The target is BstYI from Chloroflexota, possibly a single domain of the protein: MRAAYEYSHLGGSEILRSRFPEIDAAIQDVITGIGSDFRTKRSAEKTMKGKMLFSPKAINAAFRAEFNARGFQELKRSVKPDVPGWDTSQLRPGNKQIDFARDRVLVEVQLGKYFAMFYDMAKLEYFYRQNEADVGVEIVPSHRLAAEMSSGVGRGEMLVTDIIGLQRQFPTFPVKVIFIEPD

The starting design is a 71-residue minibinder: DDDDDDDEENVELVREFAKPAKKKIKNNNSDEHKQEVKQAFLFLVFFLFDDDDDGLEVAIELLIKFLKAFR

The two are predicted to dock like this:
């Protein structure tokens, strides 16, 4: 895969490059290192019958292997509800997970539906506000890659459109959005 | 089945929390206060669901609508 486009929200790209240059380089090396040999899913969808699609499962497995080899680890927390001015006493603690964490950099690879990209922004912001991160990174398919995946896969351009439309309102932390495409 | 019913109840809680959130913004529409209410509502939605819950998609769609309505 290659990083075709990027979007820097609240200085996310600049913070990553200037404060975490080794992690920034490692993320780029992961993207290029997994390659593009993932057209292994035969579509049964009526509009794409018989077309060979990119396998999200295979891509995610490759990302996990390359990130883990470079010192990134899963971040898991039991999250207790605490929202000032709201009665959260009846809410149970939940589990939240970030795919890849190294130092104060949190990385999500999101090849699912669009809602999951937006939910990732909420997760990254939560951990940022808990002082567990300084910058987030969201790796998403470009529309070119999404066109070679199942029809339910979200497009990273839609996430950036919504982030721009929400500006300072959400997310309120530095994030770099990286759009990936096949080589 | 019982998990599906719980998720539907959590989606309904999102709708129920949206009502007082809208009222708080109407009572004080300063930029700082609106931002505080939006962040509180976002985290309420965030806390209602685990990462893989079935109702999460609907809940996030409701959250996006709320945030866009009160930009």
């Amino acid at each position: 895969m290659r990083a075709a486009y990027e979007y820097s929200h609240l200085g996310g790209s600049e913070i990553l490059r200037s404060r975490f240059p080794e992690i920034d380089a490692a993320i780029q090396d992961v993207i290029t290192g997994i390659g593009s040999d993932f057209r292994t899913k035969r579509s049964a969808e009526k509009t794409m019958k018989g077309k060979m699609l990119f396998s999200p499962k295979a891509i995610n497995a490759a990302f996990r292997a390359e990130f883990n080899a470079r010192g990134f680890q899963e971040l898991k927390r039991s999250v207790k509800p605490d929202v000032p001015g709201w009665d959260t006493s009846q809410l149970r603690p939940g589990n939240k997970q970030i795919d890849f964490a190294r130092d104060r950099v949190l990385v999500e690879v999101q090849l699912g539906k669009y809602f999951a990209m937006f939910y990732d922004m909420a997760k990254l912001e939560y951990f940022y506000r808990q002082n567990e991160a300084d910058v987030g990174v969201e790796i998403v398919p470009s529309h070119r890659l999404a066109a070679e995946m199942s029809s339910g896969v979200g497009r990273g351009e839609m996430l950036v459109t919504d982030i721009i439309g929400l500006q300072r309102q959400f997310p309120t932390f530095p994030v770099k959005v990286i759009f990936i495409e096949p080589d | 089945d019982d998990d599906d019913d719980d998720d539907e109840e959590n989606v309904e809680l999102v709708r129920e929390f949206a009502k007082p959130a809208k009222k708080k913004i109407k009572n004080n529409n300063s930029d700082e206060h609106k931002q505080e209410v939006k962040q509180a509502f976002l985290f309420l939605v965030f806390f209602l669901f685990d990462d893989d819950d079935d109702g999460l998609e609907v809940a996030i769609e409701l959250l996006i609508k709320f945030l866009k309505a009160f930009r």

The site centers on a helical face of the target bearing Phe115, Phe118, Tyr119 and Tyr126, with Leu166 and Phe170 nearby and charged residues around them. Binder helices 2 and 3 cover this face, while helix 1 lies against a target loop carrying Trp86. All structures here are computed, and each change in binding reflects how a prediction model scores the variant's interface, not a measurement.

Each candidate is compared with its parent, the best design so far. Mutated residues always belong to the binder, and the partners they contact belong to the target.

The first candidate, Asp51→Glu with Lys68→Tyr, is predicted to improve binding. In the loop after helix 2, Glu51 keeps the salt bridge to Lys123, though it loses a hydrogen bond to Tyr119 and nears the like charges of Glu108 and Asp120. On helix 3, Tyr68 trades a salt bridge with Asp162 for a hydrogen bond and adds packing against Asp162, Gly165 and Leu166. That broader contact may help, as may a new salt bridge from binder Asp50 to Lys96. This candidate becomes the parent.

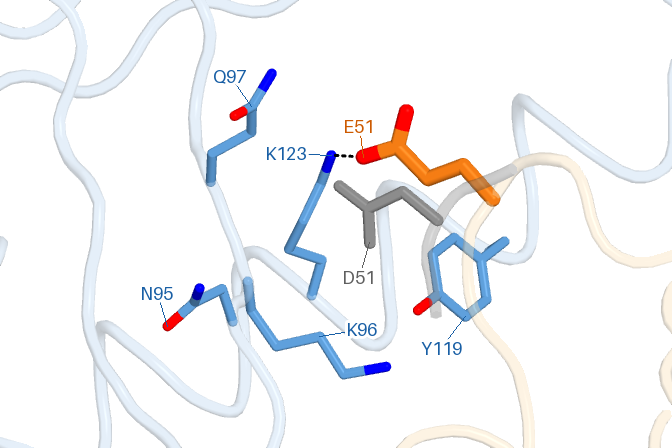
Asp51→Glu near target Lys96, Tyr119 and Lys123, with the old side chain in gray, the new one in orange and target residues in blue. The close-ups each come from a single predicted structure, whose polar contacts are dashed; a bond that most other predictions lack is treated as absent in the text.

Pro20→Glu with Phe47→Tyr is superior by the score. Pro20 has no consistent partner in the parent, whereas Glu20 rests on Trp86 and should suit helix 1 better than proline. On helix 2, Tyr47 retains the ring's contacts with Val79, Pro81, Val83 and Tyr126, and adds a hydrogen bond to the Asp82 backbone. Either could account for the gain, and both are carried forward.

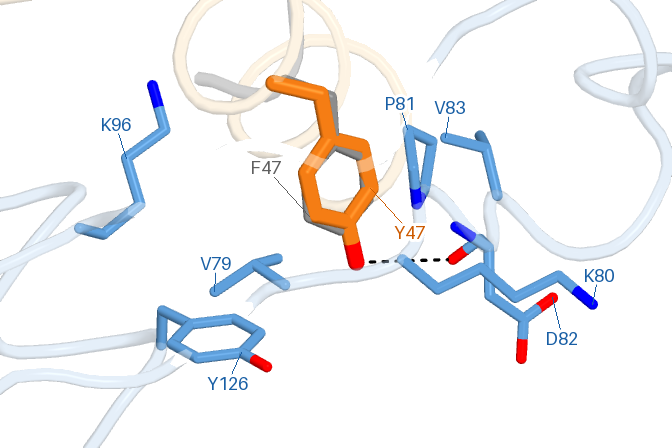
Phe47→Tyr among target Val79, Pro81, Asp82, Val83 and Tyr126.

Leu56→Glu with Leu67→Asp brings a large predicted loss. In the parent, these helix 3 leucines cover Phe115 and Tyr119, and Phe118 and Leu166, respectively. The model cannot place the variant reliably, probably because acidic groups are costly to bury against such hydrophobic surfaces.

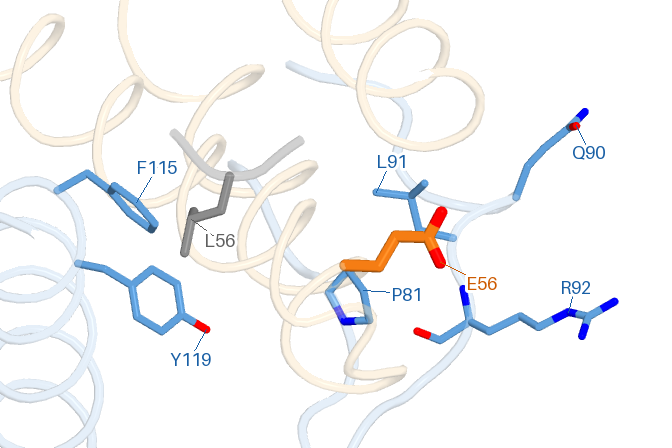
Leu56→Glu near target Phe115 and Tyr119, with the variant laid onto the parent's pose.

A candidate combining Glu20→Arg, Phe46→Val, Leu48→Phe and Phe49→His ranks lower. Arg20 still lies on Trp86, and His49 keeps its backbone hydrogen bonds, which need no particular side chain. Val46, however, no longer reaches Tyr119 or Tyr126, and Phe48 only grazes Leu91, where leucine packs. Thinner packing at the end of helix 2 is a plausible cause.

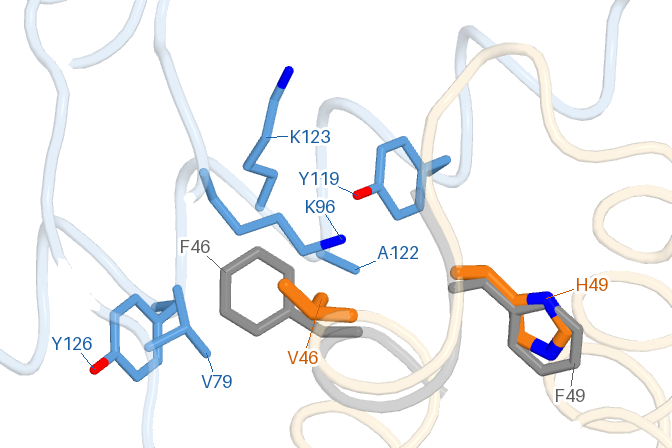
Phe46→Val and Phe49→His near target Lys96, Tyr119, Lys123 and Tyr126.

Phe43→Glu with Leu63→Ile is predicted to be deleterious. Phe43, on helix 2, spreads across Glu125, Tyr126 and Arg129, and glutamate replaces all this with a salt bridge to Arg129. Ile63, on helix 3, has little of leucine's contact with Phe118. The new charge pair apparently cannot repay the packing lost at the two positions.

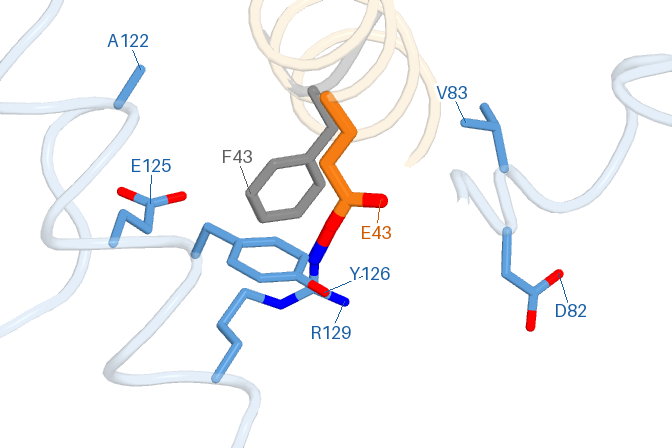
Phe43→Glu beside target Glu125, Tyr126 and Arg129.

Together, Glu20→Met, Ala40→Phe, Phe46→Asp and Glu57→Ile are far inferior by the score. No dependable complex emerges, so only the parent's contacts offer clues. Asp46 is a likely culprit, putting a short, charged group where a ring fits among Tyr119, Ala122 and Tyr126. Ile57 also forfeits any salt bridge to Lys113, and the mutations at 20 and 40 alter contacts with Trp86.

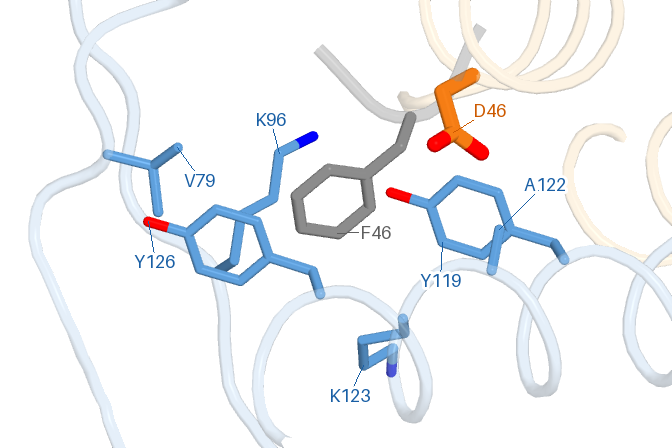
Phe46→Asp among target Tyr119, Ala122, Lys123 and Tyr126, with the variant superimposed on the parent's pose.

Glu20→Leu with Lys24→Ile is predicted to impair binding. Both original residues lie against Trp86, and Lys24 also hydrogen-bonds to the Gly85 backbone. Neither replacement holds a lasting contact, and binder Ala21 leaves Trp86 too. Reach and polar tips seem to matter more here than hydrophobicity alone.

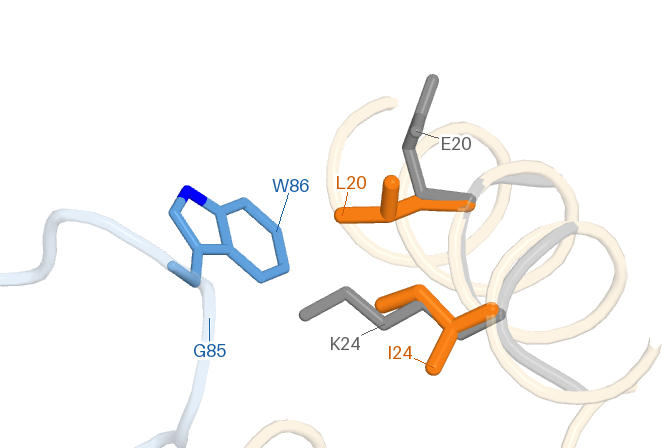
Lys24→Ile and Glu20→Leu beside target Gly85 and Trp86.

Pairing Gln35→Glu with Leu67→Ala gives a predicted loss. On helix 2, Glu35 still touches Gln169 but lacks the amide that can donate a hydrogen bond to its backbone. Ala67 keeps Leu166 but falls short of Phe118. Each gives up a contact, so the cost cannot be assigned to just one.

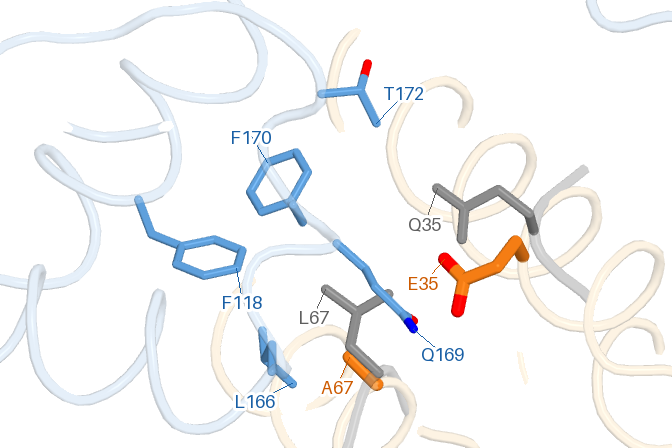
Leu67→Ala and Gln35→Glu near target Phe118, Leu166 and Gln169.

The combination of Gln39→Met, Leu42→Val, Leu44→Phe and Asp54→Lys is predicted to be beneficial. Along helix 2, Met39 exchanges a hydrogen bond to Arg129 for packing on Glu125, Arg129 and Phe170, a reminder that charged side chains have nonpolar stems. Phe44 settles on Leu91, which leucine only brushes, while Val42 preserves contact with Ala122 and Phe170. Lys54, in the loop, finds no regular partner. The added packing may explain the gain, and all four mutations pass into the new parent.

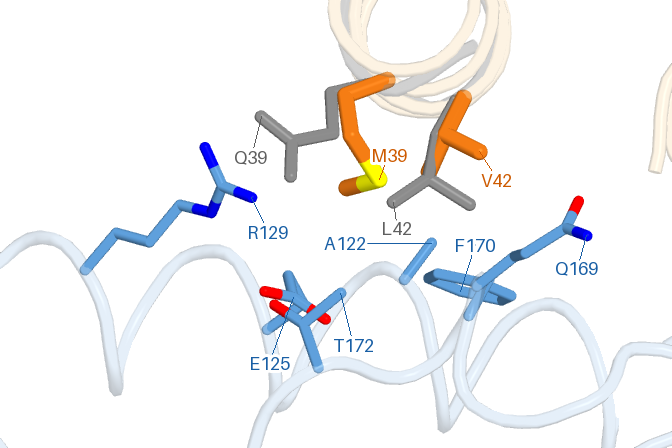
Gln39→Met and Leu42→Val near target Ala122, Glu125, Arg129 and Phe170.

Glu9→Arg with Phe46→Leu is predicted to be neutral. Arg9 gives helix 1 a new hydrogen bond to Gln90, without evident benefit. Leu46 keeps all of phenylalanine's partners, including the two tyrosines that valine misses. The parent stays unchanged.

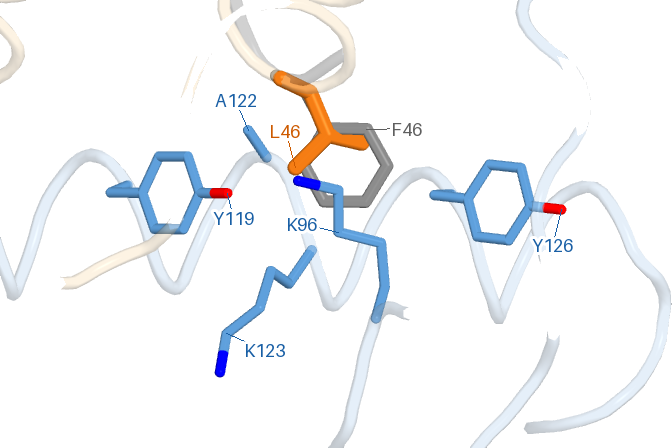
Phe46→Leu among target Lys96, Tyr119, Ala122, Lys123 and Tyr126.

With Ala40→Asn and Phe46→Leu, the candidate ranks level with the parent. Leu46 again fills its pocket, and Asn40 touches Val83 in place of Trp86. This part of the target loop seems to allow more than one arrangement.

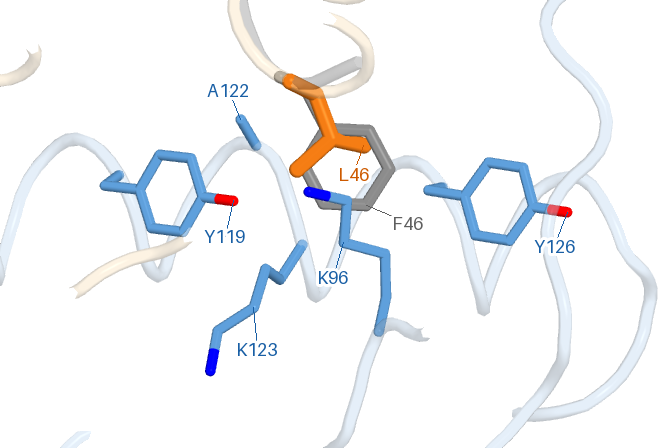
Phe46→Leu between target Tyr119 and Tyr126, near Ala122.

Phe46→Leu with Ile60→Val leaves predicted binding essentially unchanged. Leu46 behaves as before, while the shorter Val60 on helix 3 gives up Tyr119 but holds Phe115 and Phe118. A modest trim appears tolerable when the side chain stays hydrophobic.

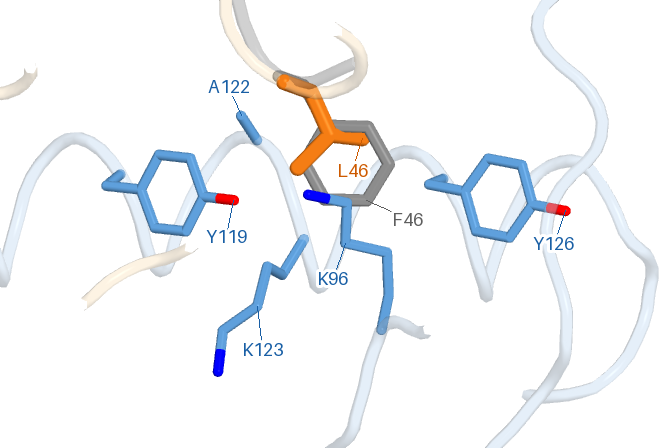
Phe46→Leu with target Lys96, Tyr119, Lys123 and Tyr126.

Ala21→Ser with Phe46→Leu scores about the same as the parent. Ser21 loses alanine's contact with Trp86, and binder Lys24 and Ala40 stop packing there too, although binder Phe17 picks up Val83. Leu46 keeps its partners. Individual contacts with Trp86 therefore look dispensable.

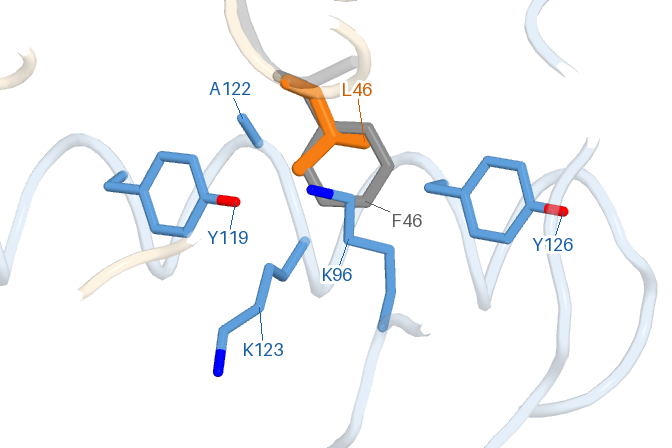
Phe46→Leu beside target Tyr119, Ala122 and Tyr126.

Phe17→Leu with Phe70→His produces no clear predicted change. Leu17 packs on Trp86 as phenylalanine does, suggesting that helix 1 needs no ring here. At the end of helix 3, Phe70 scarcely meets Gln169, so little is lost when histidine makes no stable contact.

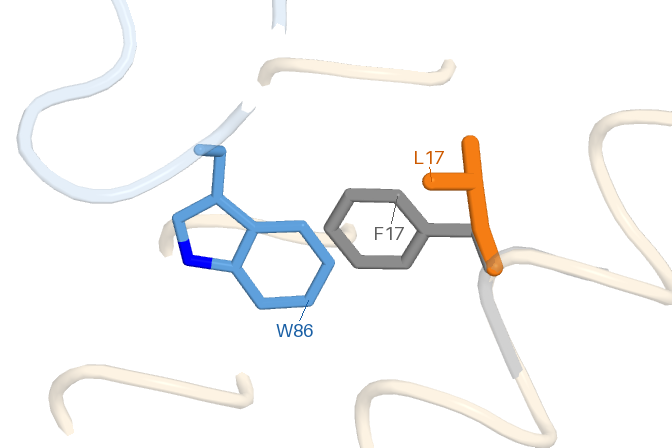
Phe17→Leu beside target Trp86.

For Lys38→Ser with Ala40→Phe, the prediction is neutral. On helix 2, Ser38 loses lysine's hydrogen bond to Gln169, though the backbone of binder Phe70 forms one. Phe40 lies on Val83 and Pro84 instead of Trp86. Its tolerance here suggests that it does not by itself explain the large loss of the earlier candidate containing it.

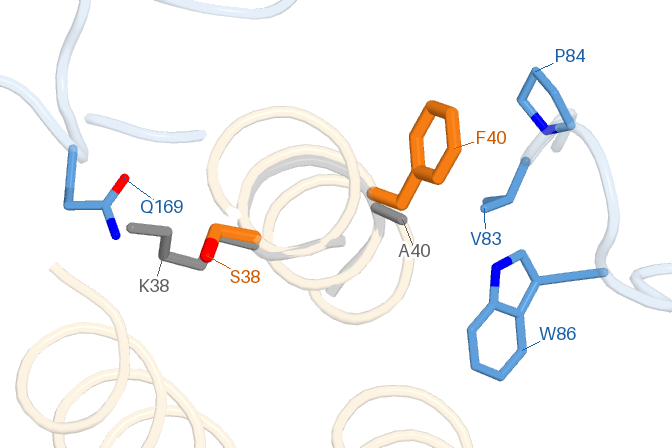
Ala40→Phe and Lys38→Ser near target Val83, Pro84, Trp86 and Gln169.

The candidate carrying Phe17→Ile, Ala21→Leu, Glu57→Tyr and Ile64→Phe ranks far lower. Ile17 loses Trp86, though Leu21 keeps it. Tyr57 stays on Phe115 but cannot form the salt bridge to Lys113. Phe64 adds Tyr114 and Asp162 to its contact with Phe118, while binder Ile60 loses Tyr119. Bulkier residues may unsettle helix 3, but the contacts do not fully explain so large a drop.

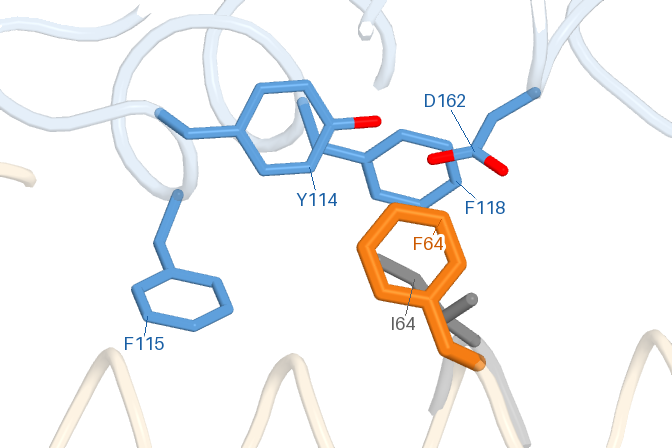
Ile64→Phe among target Tyr114, Phe115, Phe118 and Asp162.

Val42→Ala with Leu63→Phe is on a par with the parent by the score. Ala42 keeps Phe170 but loses Ala122, while Phe63 retains Phe118 and extends to Phe170. The larger side chain may compensate for the smaller one on this shared patch.

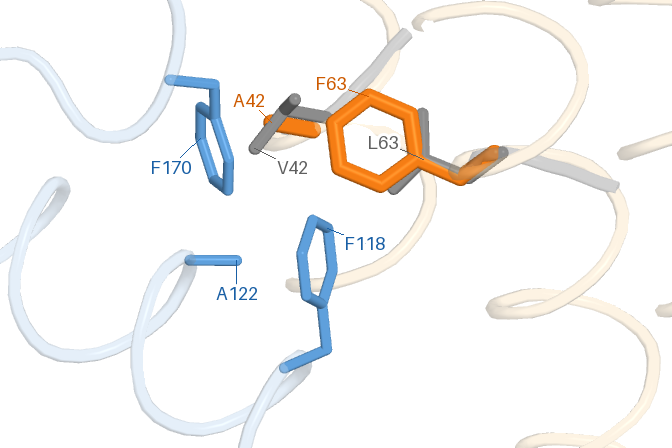
Val42→Ala and Leu63→Phe near target Phe118, Ala122 and Phe170.

The best design is thus the parent carrying Pro20→Glu, Gln39→Met, Leu42→Val, Leu44→Phe, Phe47→Tyr, Asp51→Glu, Asp54→Lys and Lys68→Tyr. It ranks far above the starting design, and its predicted interface is confident.

Its sequence is: DDDDDDDEENVELVREFAKEAKKKIKNNNSDEHKQEVKMAFVFFVFYLFDEDDKGLEVAIELLIKFLYAFR

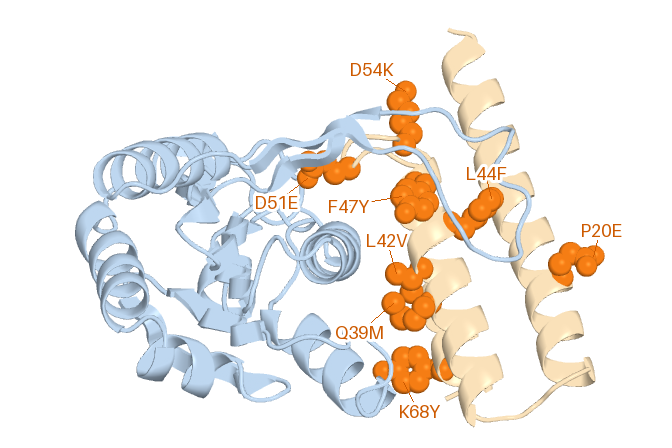
The whole final complex, with the target in pale blue, the binder in pale orange and side chains that differ from the start as orange spheres.

Because every candidate changes several residues, the lessons for single positions are inferences. The predictions favor a hydrophobic face at binder positions 56, 60, 63, 64 and 67, covering the target's Phe115, Phe118, Tyr119 and Leu166. On helix 2, they favor phenylalanine or leucine at 46 and an aromatic ring at 43, both against Tyr126. The best-ranked combination also has methionine at 39, phenylalanine at 44, and tyrosines at 47 and 68, where a side chain can both pack and offer a hydrogen bond.

Around this core, the predictions favor retaining acidic residues at binder positions 51 and 57 for the target's Lys123 and Lys113, glutamine at 35 for Gln169, and long polar side chains at 20 and 24 beside Trp86. Positions 38, 40 and 70 look permissive. They disfavor acids at 43, 46, 56 or 67, side chains at 46 or 67 too short to reach the target's aromatic rings, and possibly added bulk at 57 and 64 together.